Interviewer: How does a nanobody grip a surface where acidic and basic side chains crowd around an exposed tryptophan? That is the problem posed by this pyrin domain-containing protein from Aplocheiloidei.

The target sequence is: MASEQLLKTLENMSNDDFETFKWFLEKPVVEDCKPIPKCHLEDAKRTKIVTKMIESYGDNLAVKVAIEVLRKQRLNDVAEKLKKAYEGE

The starting nanobody is: QVQLQESGGGLVQAGGSLRLSCAASGIIISSLAAAWYRQTPGKQRERIAIILRNGRILYVDSVKGRFTISRDDAKNTMYLQMNSLIPEDTAVYYCNLKELSYDGNISFWGRGTQVTVSS

The predicted pose of the binder on its target:
Amino acid sequence: MASEQLLKTLENMSNDDFETFKWFLEKPVVEDCKPIPKCHLEDAKRTKIVTKMIESYGDNLAVKVAIEVLRKQRLNDVAEKLKKAYEGE
Amino acid sequence: QVQLQESGGGLVQAGGSLRLSCAASGIIISSLAAAWYRQTPGKQRERIAIILRNGRILYVDSVKGRFTISRDDAKNTMYLQMNSLIPEDTAVYYCNLKELSYDGNISFWGRGTQVTVSS
């Protein structure tokens, strides 16, 4: 469920927005949540990023991190769509 | 054949400035994401600045406010203006061009230019 919603979100991004997403994912965007090491993110494709996020954070936190990253890169409409899709499942 | 050539490195006093250039041939930089990396011996290469195709510019915190990435599409050249240099900026600086794709990224790398900041 989380992996499906995360992948759908990332697959609908432009390549530029996806690169920006990875850039912010390297930062601590959620308190007490360690960022994924950049060596796991650099040049990774969308499916690998979803897998790494679920492995690192589990379902609920991975979605929360994704929403915060999307807000920081100013994709607020995408962040709200992800939030509603995950919560209304 | 894609070739990237960095220039502008050298020895500079702390507080000084340098401007790095990266001239590209065999590829058009305006069609790619353009980035600067640096590496000190024994450490992993560090991404420090990027210009995306859509014009978004991103910096790591350690250089934000001091370094400025830019490009000149007519000259097919990317630049890094480095101000207020500190000894911790000492590194080999690499230019990098990224072909961003759905299936992953393909990178082209320059040979690097040494920047040494003396205290």
């Amino acid at each position: 469920m989380a992996s499906e919603q995360l992948l759908k979100t990332l697959e609908n991004m432009s390549n530029d927005d996806f690169e920006t997403f990875k850039w912010f994912l390297e930062k601590p965007v959620v308190e007490d949540c360690k960022p994924i090491p950049k060596c796991h993110l650099e040049d990774a494709k969308r499916t690998k990023i979803v897998t790494k996020m679920i492995e690192s954070y589990g379902d609920n936190l991975a979605v929360k991190v994704a929403i915060e990253v999307l807000r920081k890169q100013r994709l607020n409409d995408v962040a709200e769509k992800l939030k509603k899709a995950y919560e209304g499942e | 054949q894609v070739q990237l050539q960095e220039s502008g490195g050298g020895l500079v006093q702390a507080g000084g400035s340098l401007r790095l250039s990266c001239a590209a041939s065999g590829i058009i930089i305006s069609s790619l994401a353009a980035a600067w990396y640096r590496q000190t011996p024994g450490k992993q290469r560090e991404r420090i600045a990027i210009i995306l195709r859509n014009g978004r510019i991103l910096y790591v915190d350690s250089v934000k406010g001091r370094f400025t990435i830019s490009r000149d599409d007519a000259k097919n050249t990317m630049y890094l203006q480095m101000n207020s240099l500190i000894p911790e900026d000492t590194a080999v600086y690499y230019c990098n061009l990224k072909e961003l794709s759905y299936d992953g990224n393909i990178s082209f790398w320059g040979r690097g230019t040494q920047v040494t900041v003396s205290s």

Designer: It has to cover the greasy patch while finding partners for the charges nearby. Every structure and binding effect here is computed, and none is measured. Numbering runs sequentially along each chain, without an antibody scheme.

Interviewer: Take R56P/Y102D: good idea or bad idea for binding?

Designer: Bad idea; predicted binding drops sharply. In CDR2, Arg56 lies against the target's Thr20 and Gln73 and hydrogen-bonds to the Gln73 backbone. In CDR3, Tyr102 hydrogen-bonds to the target's Glu11 and rests on it and Arg46. The variant has no reliable pose. Proline cannot donate that hydrogen bond, and aspartate may repel Glu11, so either swap could be responsible.

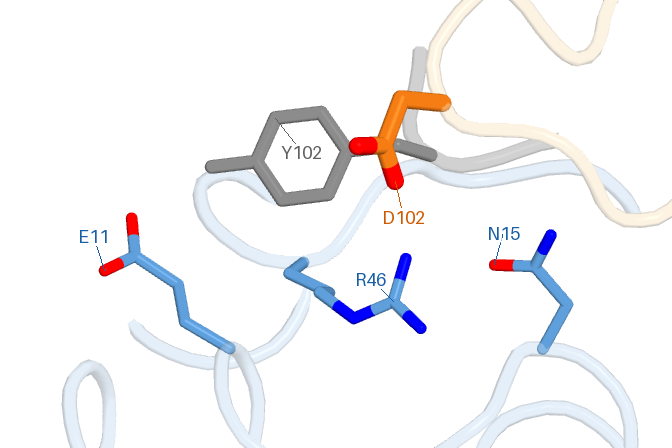
Y102D laid onto the earlier pose near Glu11, Asn15 and Arg46, with the old side chain gray, the new one orange and target residues blue. The close-ups each come from a single predicted structure, whose polar contacts are dashed; some don't hold up in repeat predictions, and the text doesn't count them.

Interviewer: Would R56E/D103A be a step backward?

Designer: Yes, predicted binding worsens greatly, with no dependable pose. Asp103, in CDR3, only grazes the target's Lys45, so I suspect position 56 more: glutamate cannot donate arginine's hydrogen bond to the target's Gln73 backbone. The pair doesn't prove that.

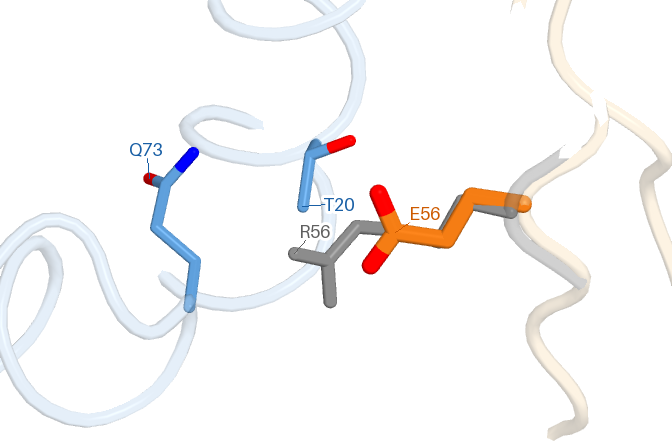
R56E laid onto the earlier pose beside the target's Thr20 and Gln73.

Interviewer: Is D103A/S107R likely to make the binder stickier?

Designer: No, likely unchanged. Ala103 makes a backbone hydrogen bond to the target's Lys45. In CDR3, Ser107 hardly reaches the target's Asp43, whereas Arg107 forms salt bridges with Glu42 and Asp43. But the binder loses the links from Lys98 to Asp43, Leu100 to Asp16 and Asn105 to Glu19. Gains and losses may cancel, so the starting design remains the running best.

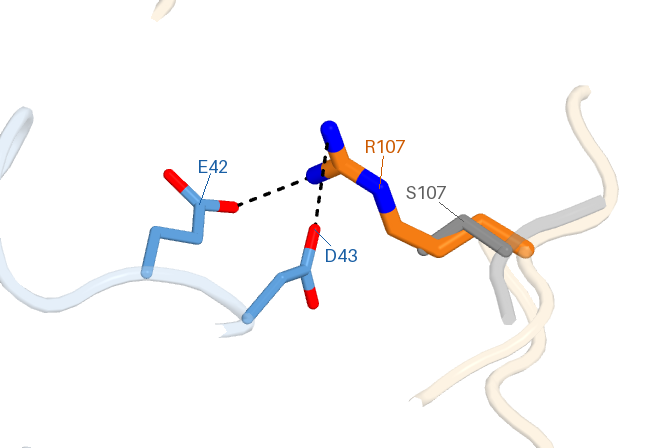
S107R with the target's Glu42 and Asp43.

Interviewer: I only have budget for variants that improve binding. Does L58W qualify?

Designer: It doesn't; predicted binding falls a long way. Leu58, in CDR2, nestles against the target's Thr20, Trp23 and Phe24, and with tryptophan no convincing complex emerges. The patch suits a hydrophobic residue, but probably lacks room for so large a ring.

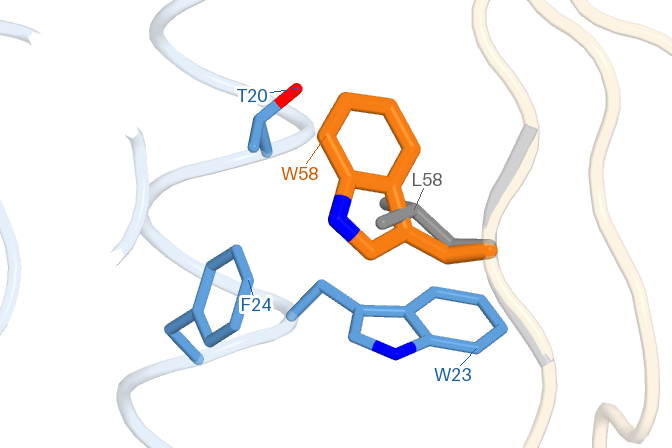
L58W laid onto the earlier pose at the target's Thr20, Trp23 and Phe24.

Interviewer: Does Y102R/D103E retain less affinity than the running best?

Designer: No, it is predicted to hold more. In place of tyrosine's hydrogen bond, Arg102 forms a salt bridge with the target's Glu11 and a hydrogen bond to its backbone. It still leans on the target's Arg46, despite their like charges. Glu103 has no lasting contact, and the binder's Leu100 comes off Asp16. Pairing with Glu11 plausibly helps, though the swaps aren't separated. Both carry forward.

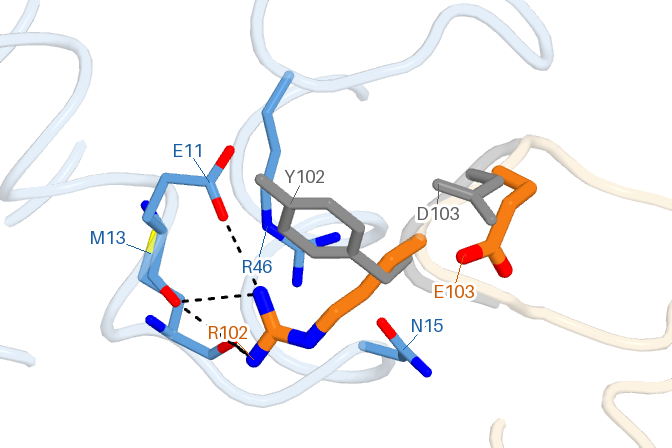
Y102R/D103E near the target's Glu11, Met13, Asn15 and Arg46.

Interviewer: And S107N, good idea or bad?

Designer: Bad idea; modelled binding drops. Ser107 brushes the target's Asp43, while Asn107 finds no steady partner. So small a contact change doesn't explain the decline. The running best keeps serine.

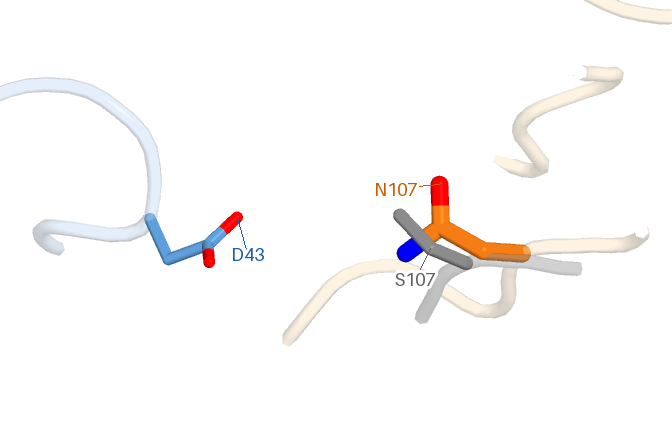
S107N beside the target's Asp43.

Interviewer: Would L100K/N105V set the binder back?

Designer: Yes, the prediction is much worse and the pose uncertain. Both sit in CDR3. Leu100 rests on the target's Asn15 and Glu19, with a backbone hydrogen bond to Asn15, and Asn105 hydrogen-bonds to the target's Glu19 and Asp43. Valine's side chain cannot make those bonds, and lysine may fit less snugly than leucine. I can't apportion the loss.

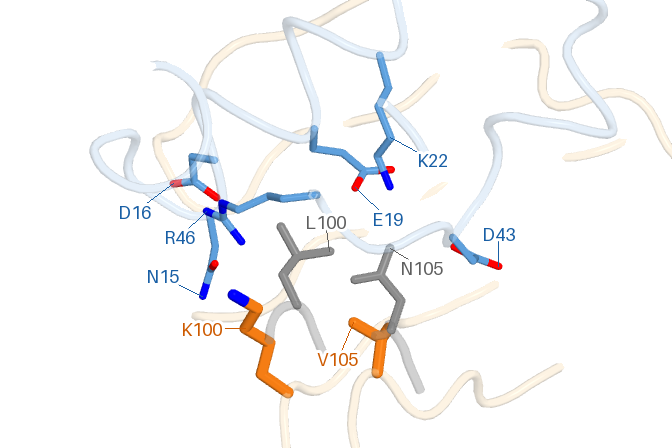
L100K/N105V laid onto the earlier pose near the target's Asn15, Glu19 and Asp43.

Interviewer: Is S101Y likely to make it stickier?

Designer: No, likely far less sticky. Ser101, in CDR3, skims the target's Asn15 and Arg46, and Tyr101 skims only Asn15. The contacts don't account for a drop this large, though the ring might disturb the loop's shape.

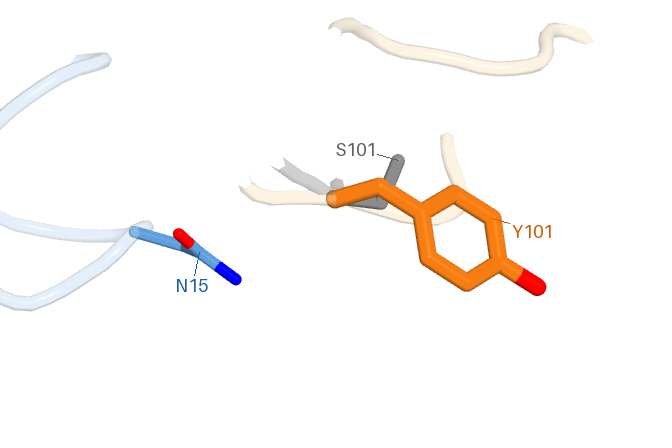
S101Y beside the target's Asn15.

Interviewer: Does L52V/L58W earn a place in my budget?

Designer: It doesn't; computed binding goes far down, with no trustworthy pose. Leu52, in CDR2, lies against the target's Asp16 and Glu19, which the shorter valine might not reach. But tryptophan at 58 already does this much harm alone, so we learn little about valine.

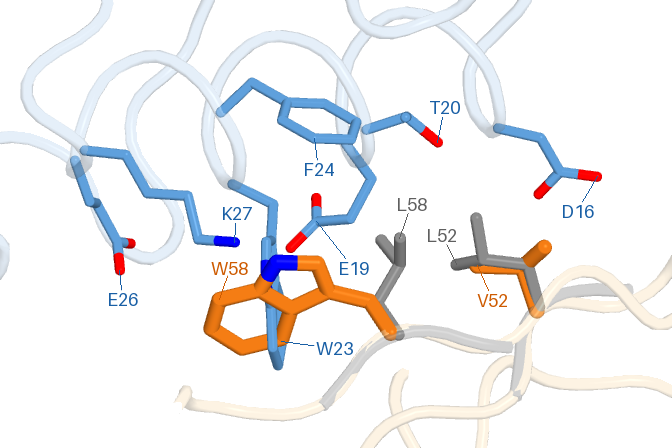
L52V/L58W laid onto the earlier pose near the target's Asp16, Glu19, Thr20, Trp23 and Phe24.

Interviewer: Does R56F retain less affinity than the running best?

Designer: Yes, far less by prediction, and it settles into no clear pose. Phenylalanine offers surface for packing on the target's Thr20, but no donor for the Gln73 backbone. Proline and glutamate lack that donor too, and this swap comes alone. I infer that arginine's reach and hydrogen bonding matter here.

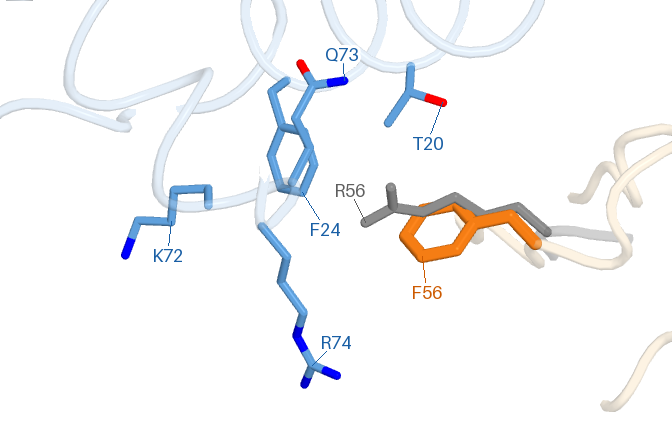
R56F laid onto the earlier pose near the target's Thr20, Phe24 and Gln73.

Interviewer: What about I50Y, good idea or bad?

Designer: Good idea; predicted affinity rises. Ile50, in CDR2, touches only the target's Trp23. Tyr50 keeps that contact and also lies against the target's Glu19 and hydrogen-bonds to it. A ring with a hydroxyl tip seems well suited to this border between greasy and acidic surface. In the framework, Arg47 gains packing on the target's Glu42 but loses a salt bridge to Glu19, and Asp61 loses its bridge to the target's Lys27. Tyr50 joins the running best.

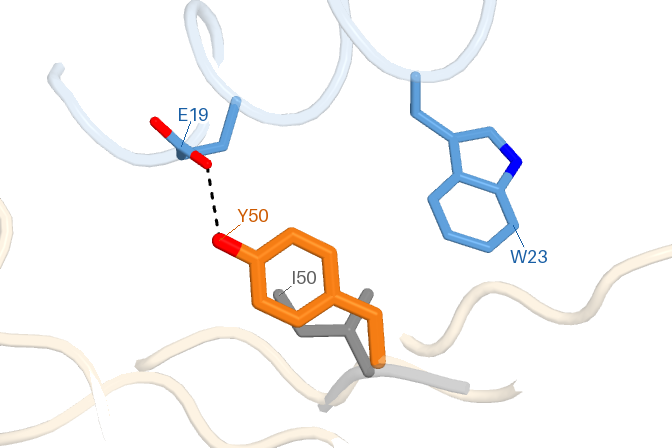
I50Y with the target's Glu19 and Trp23.

Interviewer: Would N54Y/K98H be a step backward?

Designer: Yes, a long one in the prediction, with no credible pose. Asn54, in CDR2, sits against the target's Asp16 and makes a backbone hydrogen bond to it. Lys98, in CDR3, forms a salt bridge with the target's Asp43. Tyrosine may crowd the first site, while histidine, shorter and mostly neutral, is a poor substitute at the second. Either could explain it.

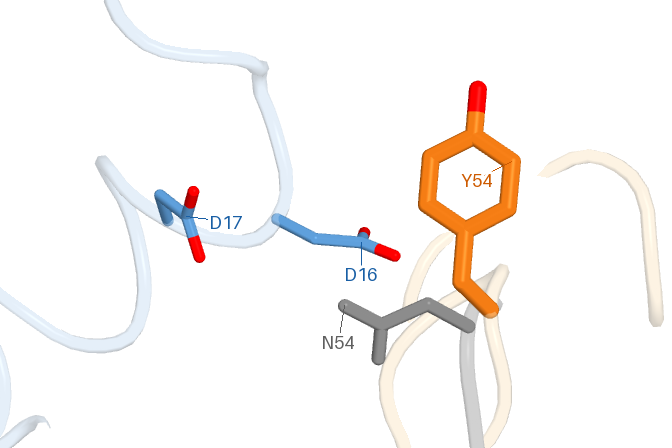
N54Y near the target's Asp16 and Asp17.

Interviewer: Is L32N/S107N likely to make the binder stickier?

Designer: Yes, likely stickier, and both swaps carry forward. Position 32, in CDR1, has no steady target contact before or after. Asn107 now hydrogen-bonds to the target's Asp43, which serine only brushes. S107N alone is predicted to hurt in the earlier background, so context appears to matter. Asn32, the Tyr50 now present, or both may help position the loop, and neither new swap earns sole credit.

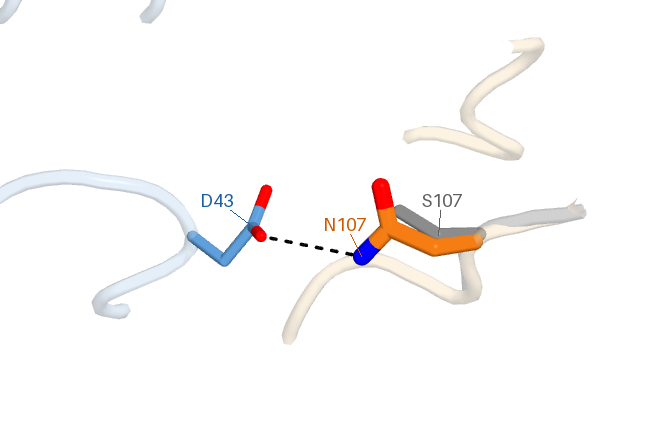
S107N next to the target's Asp43.

Interviewer: Does R102L/N105R qualify for the budget?

Designer: It doesn't; predicted binding goes down steeply, and no pose is convincing. In the running best, Arg102 hydrogen-bonds to the target's Glu11 backbone and leans on Arg46, and leucine's side chain cannot make that bond. Arginine at 105 might seem to suit the target's Glu19 and Asp43, but could be too long for the space asparagine occupies. Their effects can't be separated.

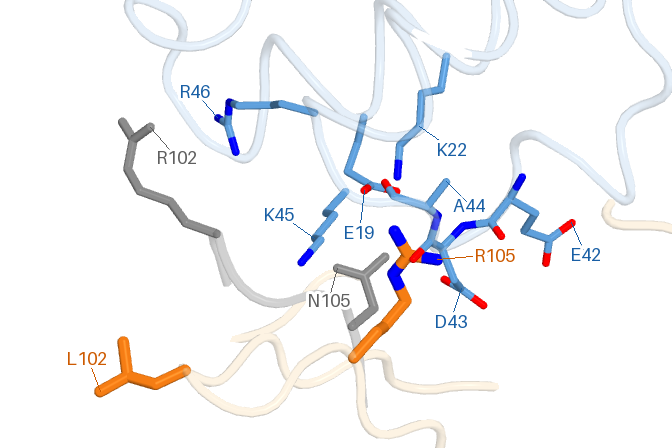
R102L/N105R laid onto the earlier pose near the target's Glu19, Asp43 and Arg46.

Interviewer: Does N107H retain less affinity than the running best?

Designer: Yes, it is predicted to retain much less. His107 keeps the hydrogen bond to the target's Asp43 and adds packing there, and the binder's Lys98 gains a salt bridge to Glu19. However, the framework's Tyr37 and Arg47 lose their packing on the target's Glu42, and Leu58 comes off Thr20. The ring may shift the whole binder, buying a local gain at a wider cost.

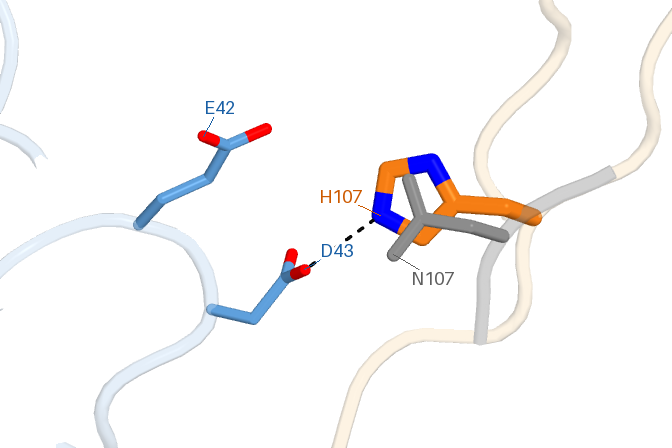
N107H with the target's Glu42 and Asp43.

Interviewer: L52T/N107K: good idea or bad idea?

Designer: Bad idea; modelled binding drops sharply, leaving no reliable pose. Threonine may be too short to replace leucine against the target's Asp16 and Glu19. Lysine could pair with the target's Asp43, but might not fit as asparagine does. Since arginine at 107 appears in a design with unchanged predicted binding, I wouldn't blame positive charge alone.

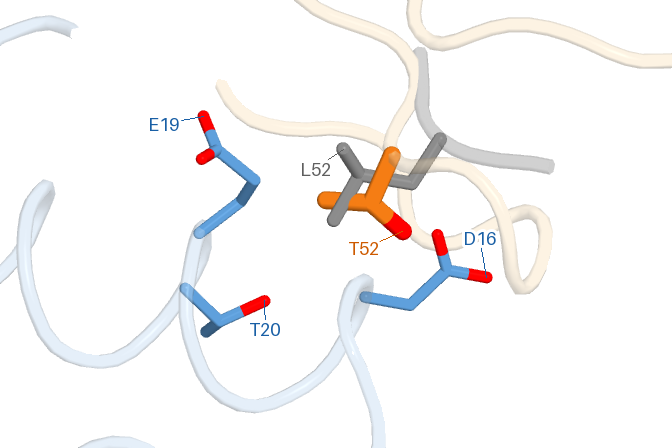
L52T laid onto the earlier pose near the target's Asp16, Glu19 and Thr20.

Interviewer: Which design comes out best overall?

Designer: The one carrying L32N/I50Y/Y102R/D103E/S107N. It is predicted to bind far better than the start, and its interface is modelled with confidence.

Its sequence is: QVQLQESGGGLVQAGGSLRLSCAASGIIISSNAAAWYRQTPGKQRERIAYILRNGRILYVDSVKGRFTISRDDAKNTMYLQMNSLIPEDTAVYYCNLKELSREGNINFWGRGTQVTVSS

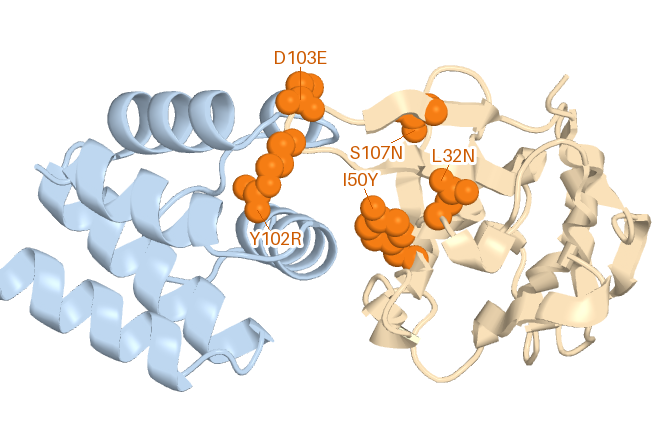
The whole final complex, with the target pale blue, the binder pale orange and side chains that differ from the start as orange spheres.

Interviewer: So what does this target want from a binder?

Designer: The predictions favor a close-fitting cover for its hydrophobic patch. The binder's Leu58 lies on Thr20, Trp23 and Phe24, while Arg47, Tyr50 and Val60 also rest on Trp23. Tyrosine at 50 has the clearest individual support, reaching from that patch to the target's Glu19.

Around the patch, they favor hydrogen-bond donors and well-placed positive charges. Arg56 and Arg102 reach the target's backbone at Gln73 and Glu11, respectively. The target's Glu42 and Asp43 are met by Tyr37, Lys98, Asn105 and Asn107, the last depending on context. Arg47 pairs with the target's Glu26, and Arg53 and Asn54 engage its Asp16. Leu52 and Leu100 supply packing around its Glu19.

They argue against replacing Arg56 with a side chain that cannot donate a hydrogen bond, and against tryptophan at 58, tyrosine at 101 or histidine at 107. An added contact is worth pursuing when the rest of the predicted interface largely holds.